Interviewer: The target is [ribosomal protein bS18]-alanine N-acetyltransferase from Gammaproteobacteria.

Target sequence: MTSDDLLKVASIEKQSTAFPWSLKHFQDCLKAGHQAWVMCDSDQQIVCFTVVQKVVDELHLLNICVQRQQQGQGFGKTMLNHVIQHAKQLGSVLIVLEVRRSNAKAQSLYNKAGFNEMSVRRDYYPAKQGREDAILMGLDLDLLSLFGASS

Starting minibinder: MSEESKKRVRNILLDYYKEYEDDLSKQPYFVLEIAFQTRTHRVADQIPEFDEENYETVYDIIDEVIEEVRKEAQ

Predicted structure:
């Protein structure tokens, strides 16, 4: 993901959620050195993006989004698999993310990939009426750590 | 949660921050929140009365520690 991608990425985000990241937030992530990828179709149109951050021995999945018109075609799963492989290449032991309680589709995607709920932060996200809980989910990659690491 | 358990959580997070300060001091607040949450889950066996279903007190301690370490960095 480059600065040239940001307007399209912000547009995809805005169409996919009621509470999108701002363009400035995407700019701040790139400036901070967060890693970001886009997935393009054969016409070079962005269909999916992700933003991640390595923190110590963990990879934080900060955002993953599929263009609304391209949802249901496996792009989210494909991008999530890319994030998982990237975490393994970094030697990370855990991938972690936060997701809205109301976002059952994303939670299903994460559960199928092996993510499990770790905790709930009540009334964390703004919502149409009041506030909404955030679910912290994690994917334990520690099996590789057990084979190759000492305590 | 007892005061001893709260003190234990606090010390775990402060020690973690100190050990990895080069990385953690560069992170924005919301990233630090996540990192401290995952740290408590990964060392849950060291935390008396740890209860993942009733994590509200731990969240309060996490926010207090983040405010403390960011204040000391100034």
């Amino acid at each position: 993901m480059t600065s040239d991608d940001l307007l399209k990425v912000a547009s995809i985000e805005k169409q996919s959620t009621a509470f999108p990241w701002s363009l400035k937030h995407f700019q701040d992530c790139l400036k901070a050195g967060h890693q970001a990828w886009v997935m393009c179709d054969s016409d070079q149109q962005i269909v999916c993006f992700t933003v991640v951050q390595k923190v110590v021995d963990e990879l934080h999945l900060l955002n993953i989004c599929v263009q609304r018109q391209q949802q249901g075609q496996g792009f989210g799963k494909t991008m999530l698999n890319h994030v998982i492989q990237h975490a393994k290449q970094l030697g990370s032991v855990l991938i972690v993310l936060e997701v809205r309680r109301s976002n059952a589709k994303a939670q299903s995607l994460y559960n199928k990939a092996g993510f499990n709920e770790m905790s709930v932060r009540r009334d964390y996200y703004p919502a149409k009426q009041g506030r909404e809980d955030a679910i912290l989910m994690g994917l334990d990659l520690d099996l590789l750590s057990l084979f190759g690491a000492s305590s | 949660m007892s005061e001893e358990s709260k003190k234990r959580v606090r010390n775990i997070l402060l020690d973690y921050y100190k050990e990895y300060e080069d990385d953690l001091s560069k992170q924005p607040y919301f990233v630090l929140e996540i990192a401290f949450q995952t740290r408590t889950h990964r060392v849950a066996d060291q935390i008396p009365e740890f209860d993942e279903e009733n994590y509200e007190t731990v969240y309060d301690i996490i926010d207090e520690v983040i405010e403390e370490v960011r204040k000391e960095a100034q």

Designer: All the structures and binding effects here come from computational prediction, not from laboratory measurement.

Interviewer: The first trial is Y16F/L24H/Q27M. Binder L24 rests against target V56, Y16 grazes it, and Q27 lies against target V55. What happens?

Designer: Predicted binding is much weaker, and no reliable pose emerges. Polar histidine may suit the valine surface less well than leucine, though any of the substitutions could be responsible. The starting design remains the reference.

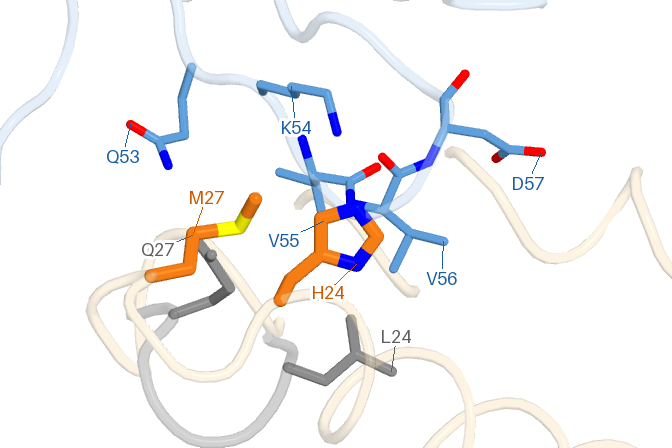
Q27M and L24H overlaid on the reference pose near target V55 and V56, with old side chains gray, new ones orange and target residues blue. Dashes in these pictures mark polar contacts in a single prediction; the text goes by what most predictions agree on, which may be fewer bonds.

Interviewer: What about F30K/A35S/R42I? Binder F30 packs against target L62, A35 brushes target V55, E58 and H60, and R42 forms salt bridges with target D57 and E58.

Designer: The modelled interaction gets weaker. K30 lies against target Y124 instead, S35 stays marginal, and I42 has no steady partner. New hydrogen bonds elsewhere probably fail to offset the lost salt bridges and aromatic packing.

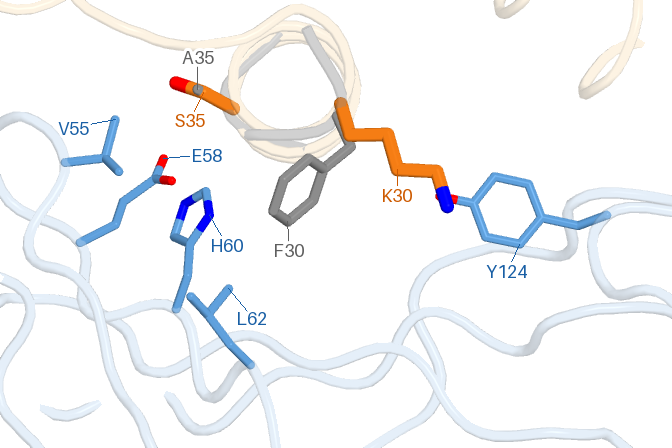
F30K and A35S with target V55, E58, H60, L62 and Y124.

Interviewer: Take T38S/F50Y/E56N. Binder T38 hydrogen-bonds to target E58 and packs among target L94, V96 and M118. F50 has no regular contact, and E56 skims target R122.

Designer: Predicted binding is stronger, so this becomes the reference. S38 keeps the hydrogen bond without the packing, Y50 just reaches target M118 and S119, and N56 settles against target R122. Binder Q37 and H41 gain hydrogen bonds to target S119 and the M118 backbone, respectively. Perhaps the smaller serine lets the second helix seat better, but its effect isn't isolated.

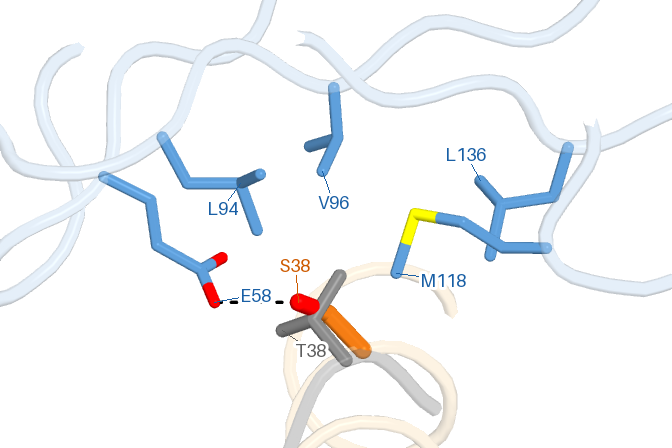
T38S with target E58, L94, V96, M118 and L136.

Interviewer: In Q27N/E33R/Y55I, binder Q27 starts against target V55 and E33 pairs with target R121. Y55 bonds to the backbone of target M118 and rests on S119.

Designer: The modelled interaction gets far weaker, with no dependable placement. Arginine at 33 would face another positive charge, and isoleucine lacks tyrosine's hydroxyl, so either could contribute.

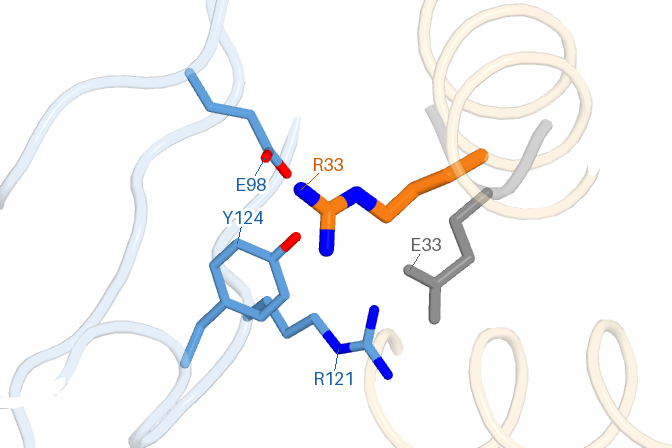
E33R overlaid on the reference pose near target E98, R121 and Y124.

Interviewer: And Y20M/A35N/S38F? Binder Y20 lies on target V56, A35 sits lightly by target V55, E58 and H60, and S38 bonds to that E58.

Designer: Predicted binding is much weaker, and the pose is uncertain. Phenylalanine cannot make serine's hydrogen bond, and larger residues at 35 and 38 may crowd the helix off the target's strands.

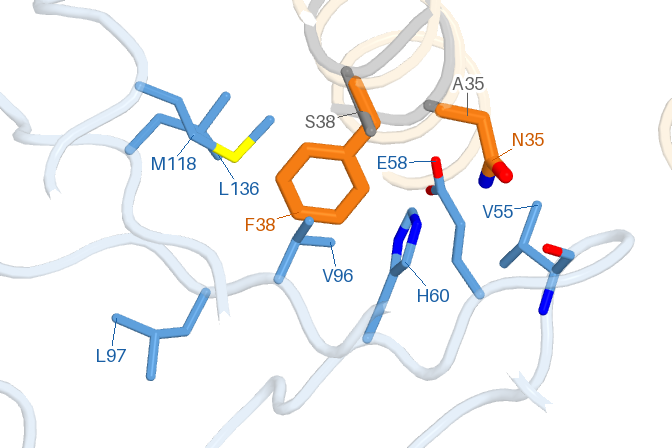
S38F and A35N overlaid on the reference pose near target V55, E58, H60 and V96.

Interviewer: How does I34P/Q37M fare? Binder I34 contacts target H60, V96 and E98. Q37 bonds to target S119 and packs against it and L136.

Designer: The modelled interaction gets stronger, and both substitutions are carried forward. P34 keeps target H60 and E98 but leaves V96. M37 retains the packing without the hydrogen bond, and binder Q27 now bonds to and rests on target Q53. Methionine plausibly suits the hydrophobic target L136. Proline usually strains a helix, and its contacts don't explain the gain.

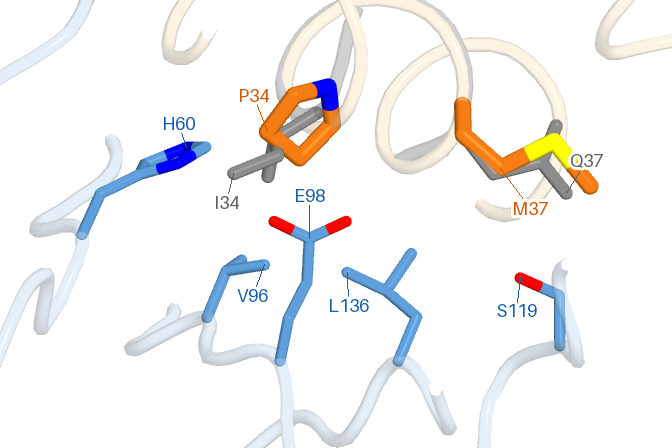
I34P and Q37M with target H60, V96, E98, S119 and L136.

Interviewer: Consider D23G/Q27E/R42E. Binder D23 bonds to the backbone of target V56. Q27 bonds to target Q53 and the K54 backbone, while R42 pairs with target D57 and E58.

Designer: No trustworthy pose results, and predicted binding is far weaker. Glycine removes a bonding side chain, glutamate lacks glutamine's hydrogen-bond donor, and E42 would face acidic residues. All are plausible costs.

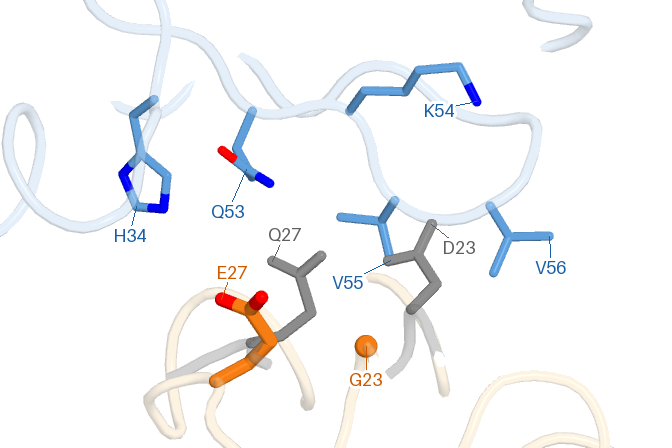
Q27E and D23G overlaid on the reference pose near target Q53, K54, V55 and V56.

Interviewer: What does Y16S/V31Y do? Binder Y16 only grazes target V56, and V31 sits against target L62.

Designer: The modelled interaction gets much weaker. S16 has no stable contact, while Y31 bonds to target H34 and packs against it, Q53 and L62. The pose shifts, separating binder D23 from target V56 and undoing Q27's packing on target Q53. The large ring may win local contacts by displacing the rest of the binder.

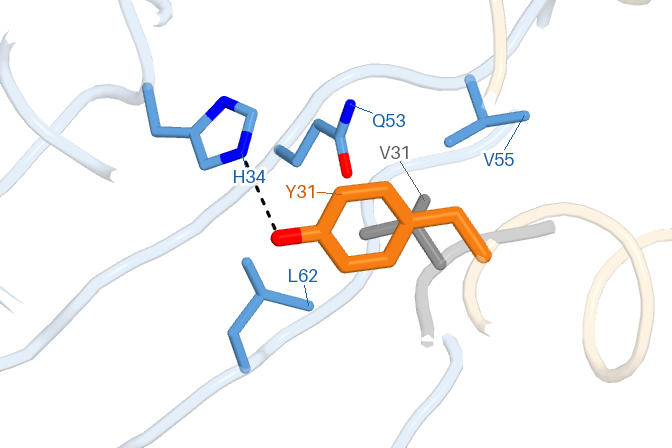
V31Y with target H34, Q53, V55 and L62.

Interviewer: Then A35K/Y59I? Binder A35 brushes target V55, E58 and H60. Y59 bonds to target S119 and leans on R121.

Designer: Predicted binding is far weaker, with no convincing arrangement of the complex. Lysine may not fit at 35, and isoleucine cannot reproduce tyrosine's hydrogen bond.

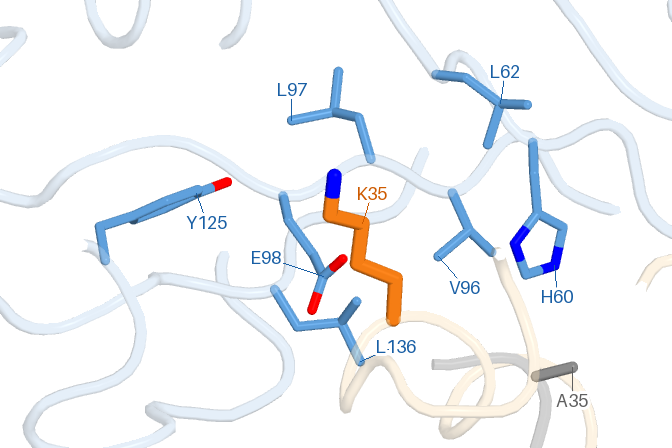
A35K overlaid on the reference pose near target H60, L62, V96 and E98.

Interviewer: A35N/S38Y/H41Y changes that alanine too. Binder S38 bonds to target E58, and H41 rests on target M118 and bonds to its backbone.

Designer: The modelled interaction gets much weaker, and the binder finds no reliable position. Tyrosine can form hydrogen bonds, but its hydroxyl sits far beyond serine's. These substitutions probably add too much bulk to one helix face.

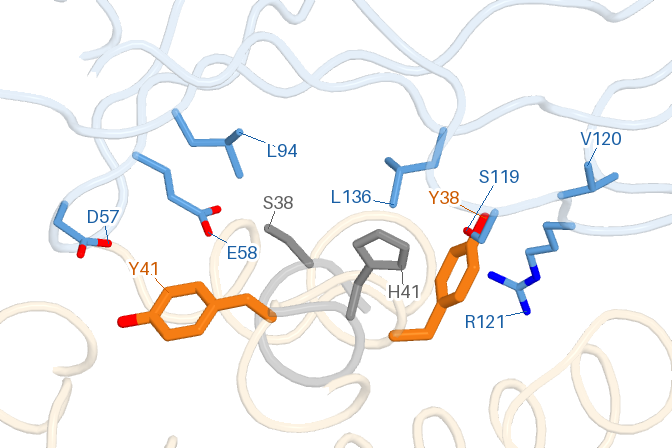
S38Y and H41Y overlaid on the reference pose near target E58, L94, S119 and L136.

Interviewer: What about F30W/E33K/M37L? Binder F30 touches target H25 and L62, E33 forms a salt bridge with target R121, and M37 spans target S119 and L136.

Designer: Predicted binding is weaker. W30 trades target L62 for D28, C29 and a hydrogen bond to H34, while L37 keeps only target L136. K33 puts a positive charge beside target R121, and binder D63 loses its salt bridge to that arginine. The disrupted charge pairing may outweigh the added packing.

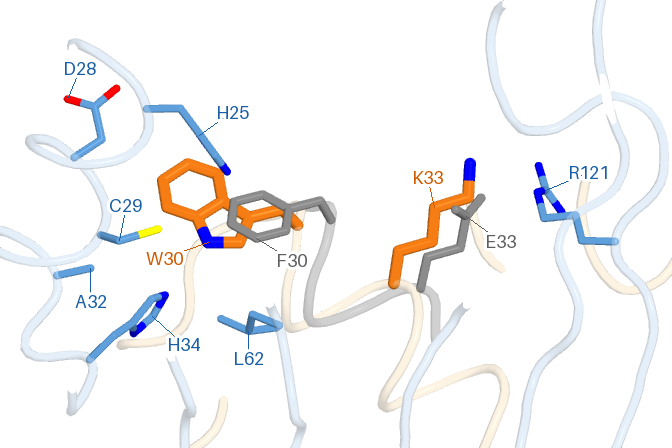
F30W and E33K with target H25, D28, C29, H34, L62 and R121.

Interviewer: Take S38N/Y55A/D63K. Binder S38 bonds to target E58, Y55 engages target S119 and the M118 backbone, and D63 pairs with target R121.

Designer: The modelled interaction gets far weaker. N38 keeps the hydrogen bond and adds packing with target E58, L94 and V96. But A55 hardly reaches target S119, K63 has no steady contact, and binder H41 loses its backbone bond. Binder E33 also ends up near the like-charged target E98. Losing the third helix's anchors is a likely cause.

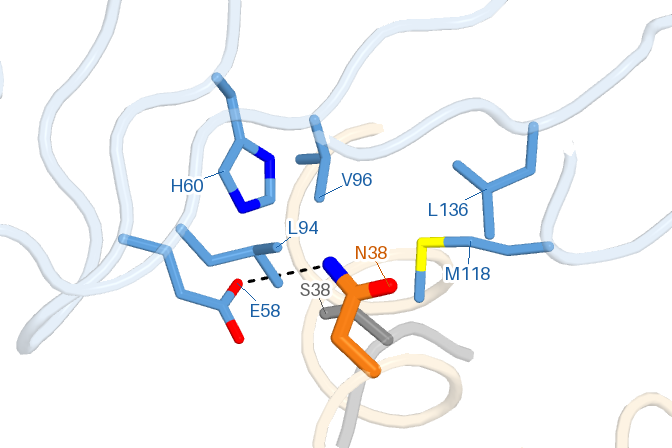
S38N with target E58, H60, L94, V96, M118 and L136.

Interviewer: And P28F/M37K/Y50W? Binder P28 skims target H34, M37 lies on target S119 and L136, and Y50 brushes target M118 and S119.

Designer: Predicted binding is much weaker, without a credible pose. Lysine would bring charge to a hydrophobic contact, and the bulkier loop residues might also interfere.

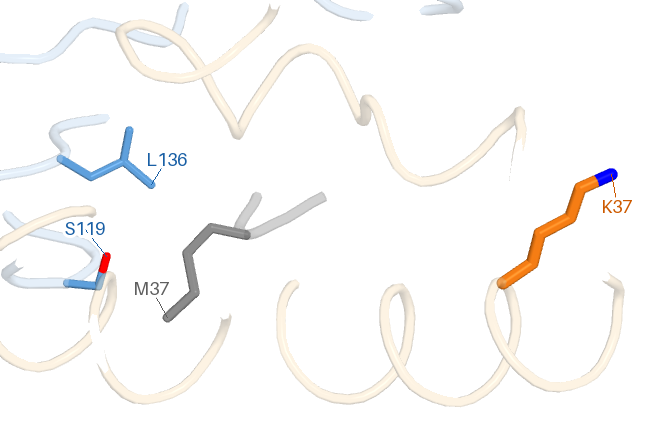
M37K overlaid on the reference pose near target S119 and L136.

Interviewer: In D23V/A35G/Y50L, binder D23 starts bonded to the backbone of target V56, while A35 and Y50 touch the target only lightly.

Designer: The modelled interaction gets far weaker, and placement is uncertain. Valine's side chain cannot hydrogen-bond, and glycine may loosen the helix. Crowding can't explain a loss from glycine, so if 35 matters, alanine may offer both small size and helix stability.

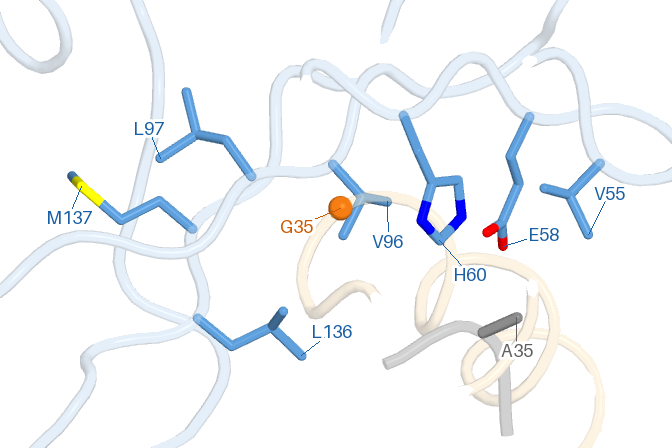
A35G overlaid on the reference pose near target V55, E58, H60 and V96.

Interviewer: How about Q27D/H41F/R42Y? Binder Q27 engages target Q53, K54 and V55. H41 bonds to the backbone of target M118, and R42 pairs with target D57 and E58.

Designer: Predicted binding is much weaker, with no settled pose. Aspartate is shorter than glutamine, phenylalanine cannot replace histidine's hydrogen bond, and tyrosine lacks arginine's charge. Several polar anchors probably go at once.

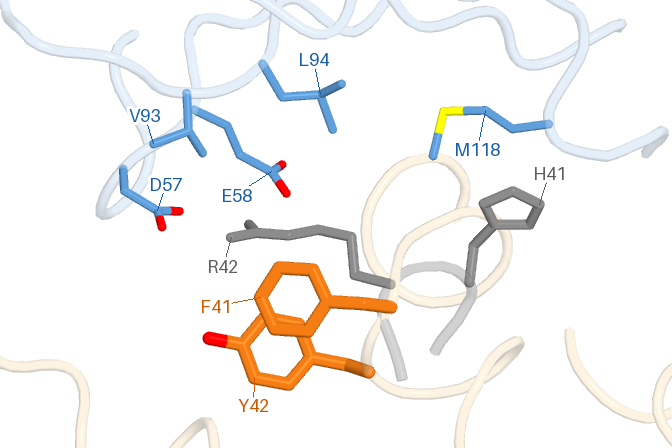
H41F and R42Y overlaid on the reference pose near target D57, E58, L94 and M118.

Interviewer: What follows from V31T/Y55F? Binder V31 contacts target L62, and Y55 rests on target S119 while bonding to the M118 backbone.

Designer: Despite the similar shapes, the modelled interaction gets far weaker and no dependable pose appears. Threonine adds a hydroxyl at a hydrophobic contact, while phenylalanine removes one that probably makes the backbone bond. Either could matter.

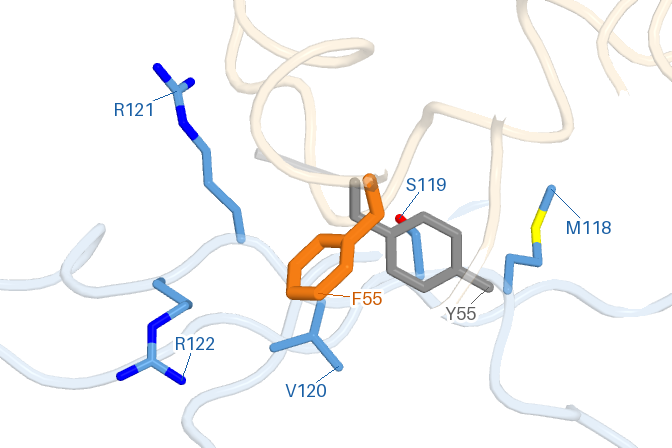
Y55F overlaid on the reference pose near target M118, S119 and R121.

Interviewer: Consider Y20H/D23N. Both original binder residues lie against target V56, and D23 bonds to its backbone.

Designer: Predicted binding is about the same, so the reference stays. H20 and N23 preserve those contacts, though binder Q27 slips off target V55. Hydrogen bonding at 23 seems to matter more than charge.

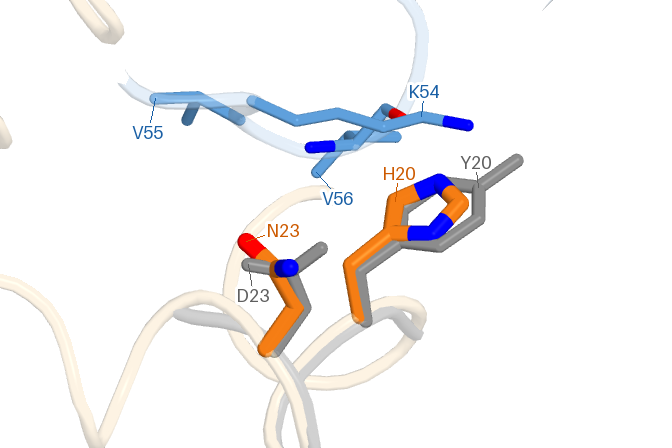
D23N and Y20H with target K54, V55 and V56.

Interviewer: And Y20N/P28E/V31I? Binder Y20 rests on target V56, P28 grazes target H34, and V31 packs against target L62.

Designer: The modelled interaction gets stronger, making this the reference. N20 still touches target V56, E28 bonds to target H34, and I31 reaches target Q53 as well as L62. Isoleucine may fill space while avoiding tyrosine's bulk and threonine's polarity, though the credit can't be divided among the substitutions.

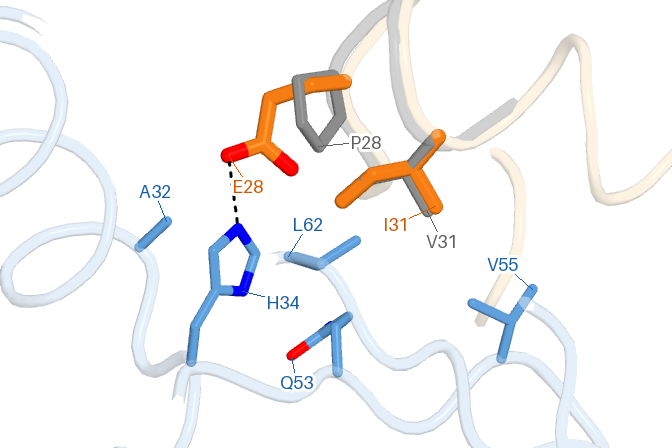
V31I and P28E with target H34, Q53, V55 and L62.

Interviewer: Which design is best overall?

Designer: That last one, which carries Y20N/P28E/V31I/I34P/Q37M/T38S/F50Y/E56N. Its predicted binding is much stronger than the starting design's, and its interface is modelled with confidence.

Final sequence: MSEESKKRVRNILLDYYKENEDDLSKQEYFILEPAFMSRTHRVADQIPEYDEENYNTVYDIIDEVIEEVRKEAQ

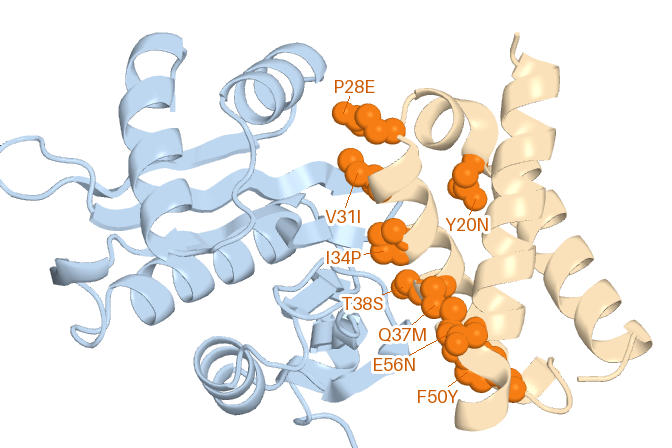
The final complex, with the target pale blue, the binder pale orange and side chains that differ from the start as orange spheres.

Interviewer: What does this target want from a binder?

Designer: Every trial combines substitutions, so single-position lessons are inferences. The predictions favor complementary charges: binder R42 facing target D57 and E58, and binder E33 and D63 facing target R121.

They also favor hydrogen bonds along the target's strands and loops. On one side, binder D23 or N23 meets the backbone of target V56, Q27 meets target Q53 and K54, and E28 meets target H34. On the other, binder H41 and Y55 meet the backbone of target M118, Y59 meets target S119, and N56 meets target R122.

Between them, the favored packing puts binder F30 and I31 on target L62, P34 by target H60 and E98, and M37 on target L136. Binder 35 and 38 do best as alanine and serine, with the serine bonding to target E58. Position 20 seems more tolerant.

The predictions argue against reversing those charges, removing the hydrogen-bonding groups, or placing aromatic rings at binder 31 and 38. Extra local contacts don't appear to compensate for losing anchors elsewhere.